# A minibinder against a bacterial recombinase catalytic domain

A lone tryptophan marks this site, which also offers a cluster of arginines and a patch of nonpolar side chains. The target is a bacterial resolvase/invertase-type recombinase catalytic domain-containing protein, and the binder is a 90-residue helical miniprotein.

Target sequence: MKAYFYCRVAHDDSFSLEQQAAKLRRYAEQAGYTIVGVAAEHGSGLTLDRPALQELTEAVLAGKVDVVLVNSLDRLGRDWGMTKQYIDLLTEHKVKLLCVRERMMIDSSSFSPFFT

Starting binder: SEEMFSDRVDEAEARGDYLEAIRLLALIMLQMFKGYSEENGIPLDSEEGKRIFRALLAQFQRVAKEYPVDVSNAELERLFRALMEEVKAQ

Computed backbone of the complex, before any changes:
Amino acid sequence: MKAYFYCRVAHDDSFSLEQQAAKLRRYAEQAGYTIVGVAAEHGSGLTLDRPALQELTEAVLAGKVDVVLVNSLDRLGRDWGMTKQYIDLLTEHKVKLLCVRERMMIDSSSFSPFFT
Amino acid sequence: SEEMFSDRVDEAEARGDYLEAIRLLALIMLQMFKGYSEENGIPLDSEEGKRIFRALLAQFQRVAKEYPVDVSNAELERLFRALMEEVKAQ
């Protein structure tokens, strides 16, 4: 499976971004995923207008991604309506969202546990 | 001014406050459940809502046991249900 990481902090904290990416890398390697990209940024979770999220979106639209990994759901967004819209976009392209801390795989219609 | 539960989990883990980390993990999962239910028109007390809640509780219990604290599944269920009531009241 082709995995793309997304990492976000609300304030300037590059160490937290590095820790998020390291945790996602450990999981992806244990699961046997191919890492195809990493998008990391300092940005507000109250908008989808984020440059690194747009890079991820371009990869999704290009068919390059099977699964998006975040450490926790609120790394993707804090507005449930906008976050749901993004999950719907992923589902439309047959991409699932994995929340690694919660051990949950998410698409528009389901929450599924996963085990490592 | 944006506060993230996941930043607070990281902080609690770093100071060894694992019970607080577990509580915050539950809040992440339950806020997600409430938002999902609202967006999809799934009443929390419906059969589908109950099924999703039970799946989330089981996953919460599994993930919480990865923390170095001695808590039972019964204690974790009481916590998860109490936090669900707080989330519903928001």

Every structure and binding outcome here is computed, not measured. Each variant changes the working design, meaning the best binder so far, and is judged against it.

## The second and third helices

In the binder's second helix, Met32 rests against target Leu73, Trp80 and Phe111. Would M32F likely compromise the binder's hold?

Result: Yes, the predicted hold weakens. The variant cannot be placed reliably on the target. Both side chains are nonpolar, but a rigid ring probably fits this patch less well than flexible methionine.

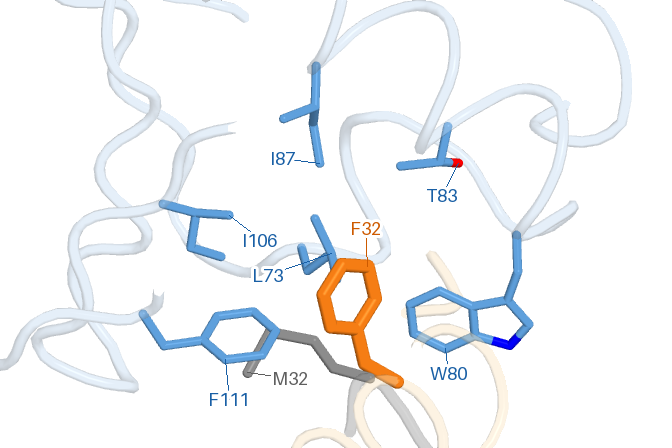
M32F overlaid on the earlier pose near target Leu73, Trp80 and Phe111, with the old side chain gray, the new one orange and target residues blue. Throughout, dashed lines are the polar contacts of just the one model drawn; a bond that most other predictions lack is treated as absent in the text.

Glu66, in the binder's third helix, forms a salt bridge with target Arg103. Would E66V bind better or worse than the working design?

Result: Far worse, by prediction. No dependable binding arrangement emerges, plausibly because valine has no charge to offer the arginine.

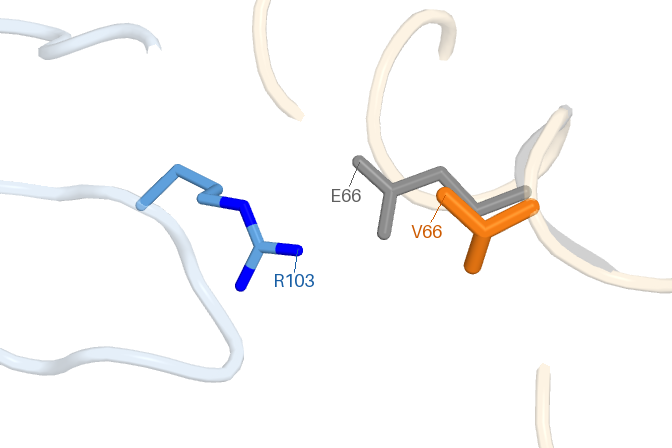
E66V overlaid on the earlier pose, beside target Arg103.

## The N-terminal region and the nonpolar patch

Phe5 opens the binder's first helix, its backbone hydrogen-bonded to target Asp74. Which tag fits F5L: better, worse or tie?

Result: Better in the prediction, so F5L joins the working design. Leu5 keeps the backbone bond, and binder Met4 gains contact with target Ala10. That bond needs no ring, and the smaller side chain may let the adjoining loop settle.

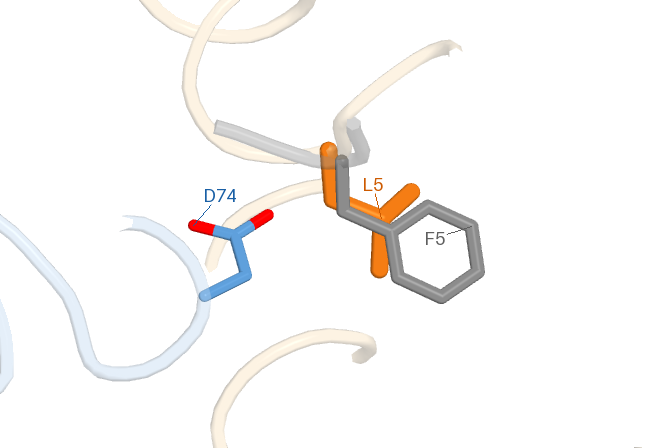
F5L beside target Asp74.

With Leu5 in place, binder Met32 touches target Leu73, Glu102, Ile106 and Phe111. Does M32F help or hurt in this setting?

Result: It hurts predicted binding badly. The binder's placement is uncertain, again suggesting that shape matters here as well as hydrophobicity.

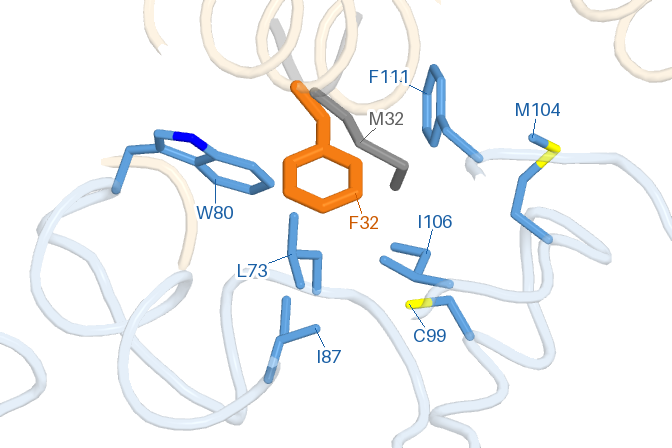
M32F overlaid on the earlier pose, among target Leu73, Trp80, Ile106 and Phe111.

Ser6, in the binder's first helix, hydrogen-bonds to target Asp74 through both backbone and side chain. Does S6R leave binding better or worse?

Result: Far worse, as modelled, with no trustworthy fit. Arginine might seem a natural partner for aspartate, but it is probably too long here, and it brings positive charge near target Arg75.

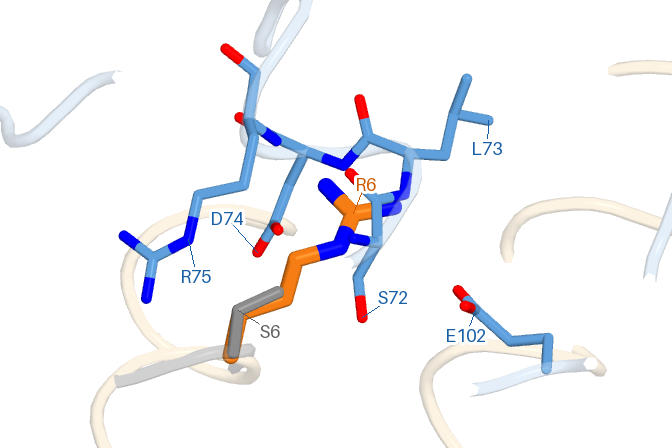
S6R overlaid on the earlier pose, near target Asp74, Arg75 and Glu102.

Glu3, in the binder's N-terminal loop, only grazes target Arg78. Would E3P likely loosen the hold?

Result: Yes, it is expected to loosen. Pro3 makes no lasting target contact, and binder Glu2 loses its packing against target Ala10. Proline restricts the backbone, which may pull the neighboring residue out of position.

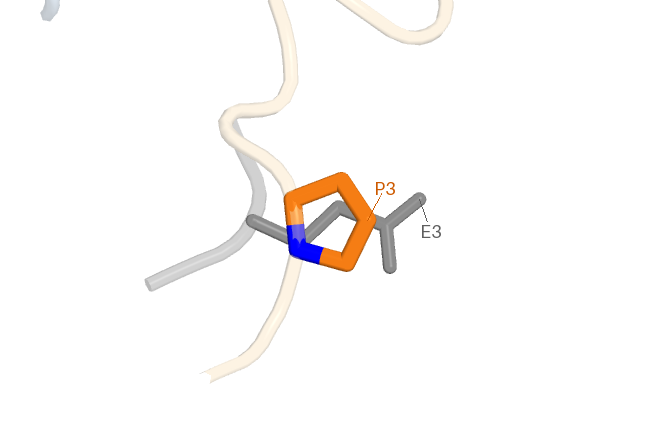
E3P, with no target residue close enough to be drawn.

In the same loop, binder Glu2 forms salt bridges with target Arg8 and Arg78, touches Ala10 and hydrogen-bonds to the Gly45 backbone. Binder Met4 lies against target Arg8, Ala10, Asp74 and Arg75. Would E2T with M4W bind better or worse?

Result: Worse than the working design, by prediction. Both new residues merely brush target Asp74. Threonine lacks glutamate's charge and reach, and tryptophan may be too bulky, but their effects cannot be separated.

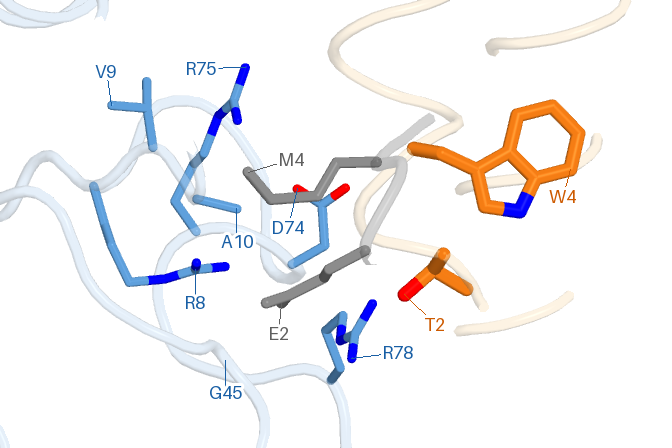
E2T and M4W near target Arg8, Ala10, Asp74, Arg75 and Arg78.

## The helices facing the target's charged residues

Binder Ser6 bonds to target Asp74, while Asp10, a turn along the binder's first helix, forms salt bridges with target Lys23, Arg75 and Arg101. Is S6R with D10Q better, worse or a tie?

Result: Far worse in the prediction, and the complex is poorly defined. Neutral glutamine would give up those salt bridges, but S6R is already very damaging alone, so the cost of D10Q is unknown.

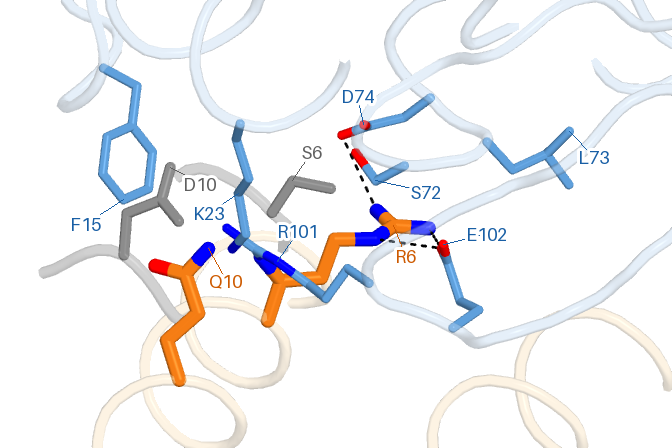
S6R and D10Q near target Lys23, Asp74, Arg101 and Glu102.

Met29, in the binder's second helix, leans on target Glu102. Does M29Y help or hurt?

Result: It greatly hurts modelled binding. The variant finds no convincing position. Tyrosine could in principle hydrogen-bond to glutamate, but its stiff ring probably lacks room.

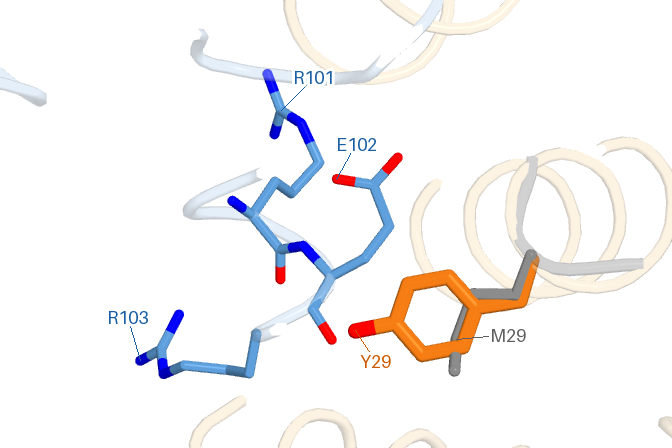
M29Y overlaid on the earlier pose, beside target Arg101, Glu102 and Arg103.

Binder Glu66 pairs with target Arg103, and E66Q swaps its carboxylate for an amide. Does that leave binding better or worse?

Result: Far worse, as computed, with no reliable docking. Glutamine keeps roughly the same size and can still hydrogen-bond, so the negative charge appears to be what matters.

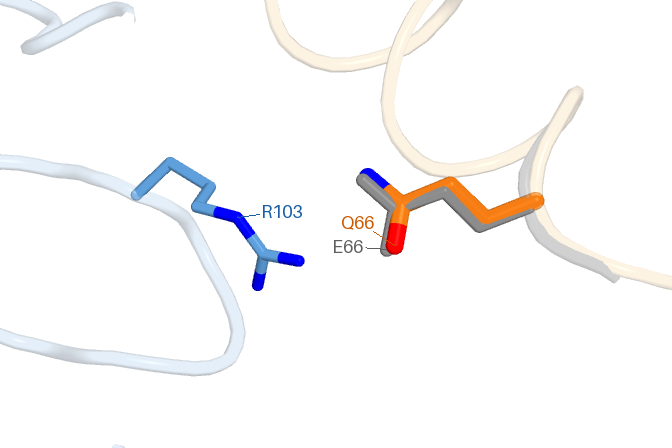
E66Q overlaid on the earlier pose, beside target Arg103.

Asn40, in the binder's second helix, lightly contacts target Lys84 and Ser108. Gln59, in its third, hydrogen-bonds to the backbone of target Arg103 and rests on target Pro113. Would N40T with Q59W likely compromise the hold?

Result: Yes, the predicted hold is far weaker. No clear binding mode remains. Tryptophan may crowd the target strand and lose the backbone bond, though threonine could contribute too.

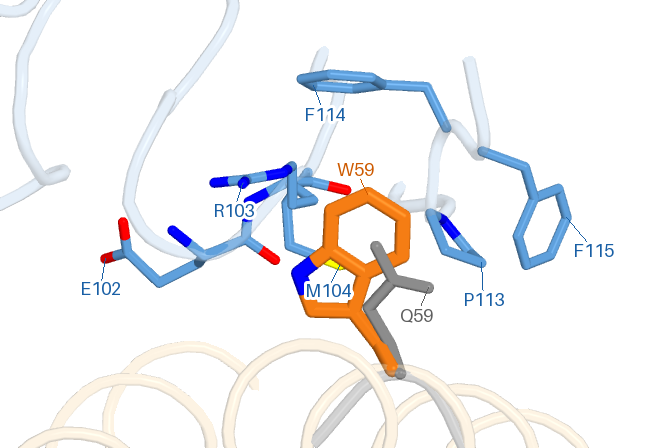
Q59W overlaid on the earlier pose, near target Arg103, Met104, Pro113 and Phe115.

## Around target Phe111, Arg103 and Asp74

Ile52, in the binder's third helix, sits against target Phe111. Would I52R bind better or worse than the working design?

Result: Better, by prediction, and I52R is carried forward with F5L. Arg52 hydrogen-bonds to the backbone of target Ser109. Binder Tyr36 gains contact with target Ile106 and bonds to the backbones of target Asp107 and Ser108. Meanwhile, binder Met4 loses target Ala10, and binder Met32 loses target Ile106. Arginine's reach and hydrogen-bond donors probably help secure the target's serine-rich loop.

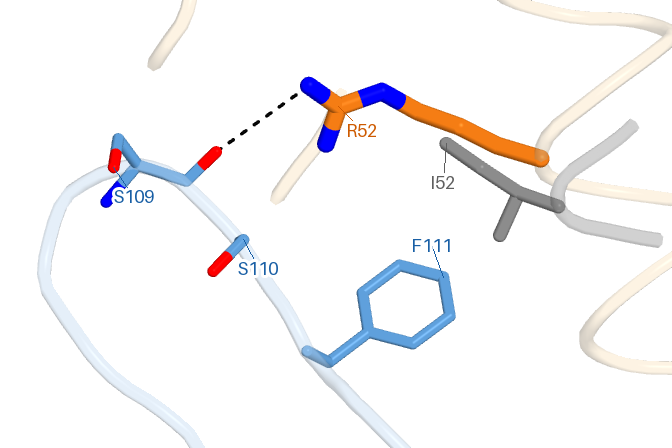
I52R beside target Ser109, Ser110 and Phe111.

With Arg52 present, binder Glu66 still forms its salt bridge to target Arg103. Which tag fits E66Q now: better, worse or tie?

Result: Far worse in the prediction. The binder has no assured placement, so the new bonds elsewhere apparently cannot replace this charge pair.

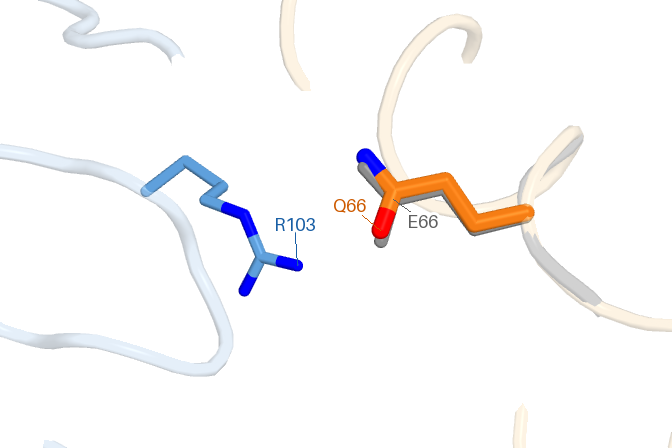
E66Q superimposed on the earlier pose, with target Arg103.

Binder Ser6 now hydrogen-bonds to both Asp74 and Arg75 of the target. Does S6W help or hurt?

Result: It sharply hurts predicted binding, leaving the arrangement in doubt. Tryptophan and arginine differ in charge but are both large, which suggests that this spot suits serine's small size and closely held hydroxyl.

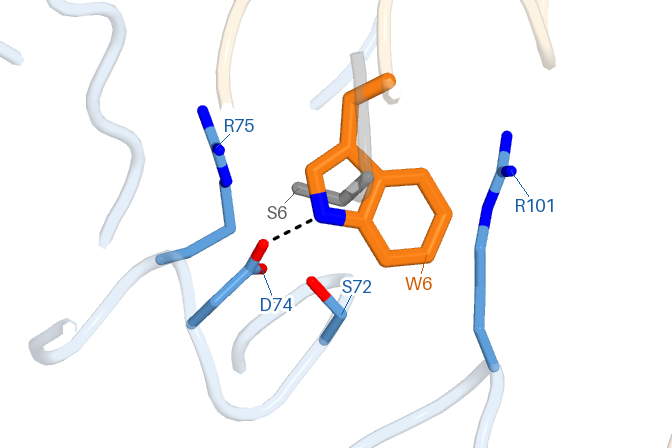
S6W among target Ser72, Asp74, Arg75 and Arg101.

## Beside target Trp80

In the binder's second helix, Tyr36 contacts target Trp80, Ile106 and Ser109 through Phe111, and hydrogen-bonds to the target backbone from Asp107 through Ser110. Binder Glu39 lies against target Trp80 and Lys84. Does Y36F with E39A leave binding better or worse?

Result: Better, as modelled, and both changes enter the working design. Phe36 loses the hydrogen bonds but keeps the ring's contacts and adds target Ser108. Ala39 still touches target Lys84, and binder Asn40 gains a bond to the backbone of target Ser108. Ring packing may matter more than the hydroxyl, and alanine favors helices, but neither change can be credited alone.

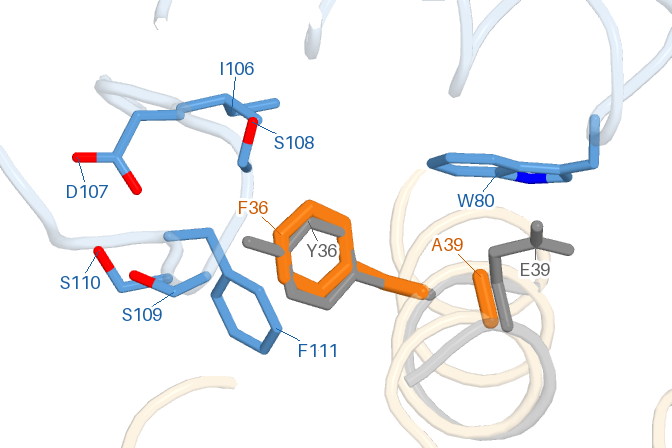
Y36F and E39A near target Trp80, Ile106, Ser108 and Phe111.

Gly35, in the binder's second helix, just reaches target Trp80, while binder Glu66 pairs with target Arg103. Would G35S with E66R likely weaken the hold?

Result: Yes, it is expected to weaken greatly. No credible complex emerges. Arg66 would face a like charge, consistent with the other losses at this position, while the effect of Ser35 remains unknown.

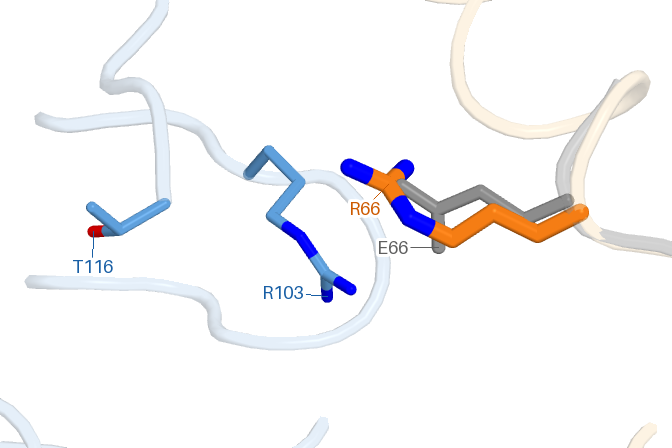
E66R overlaid on the earlier pose, near target Arg103 and Thr116.

## The whole interface

The best design carries F5L, Y36F, E39A and I52R, and is predicted to bind far better than the start.

Final binder: SEEMLSDRVDEAEARGDYLEAIRLLALIMLQMFKGFSEANGIPLDSEEGKRRFRALLAQFQRVAKEYPVDVSNAELERLFRALMEEVKAQ

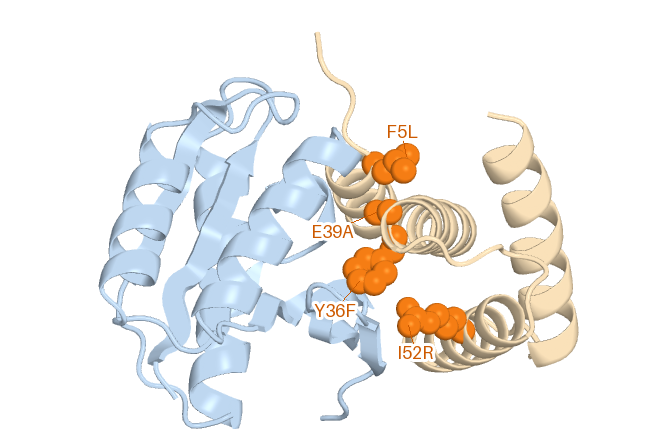
The final complex, with the target pale blue, the binder pale orange and side chains that differ from the start as orange spheres.

What does this target want? The predictions favor acidic binder residues opposite its basic ones. The clearest case is Glu66 against target Arg103. Binder Glu2, Asp7, Asp10 and Glu13 also form salt bridges, though none is tested alone.

Along the binder's helices, the predictions favor small, polar serine at 6, flexible methionines at 29 and 32, leucine over phenylalanine at 5, and arginine at 52 to reach the target backbone. They also favor phenylalanine at 36, against target Trp80 and Phe111, together with alanine at 39.

They argue against proline at binder position 3, bulky side chains at 6, aromatic rings at 29 or 32, and losing the negative charge at 66.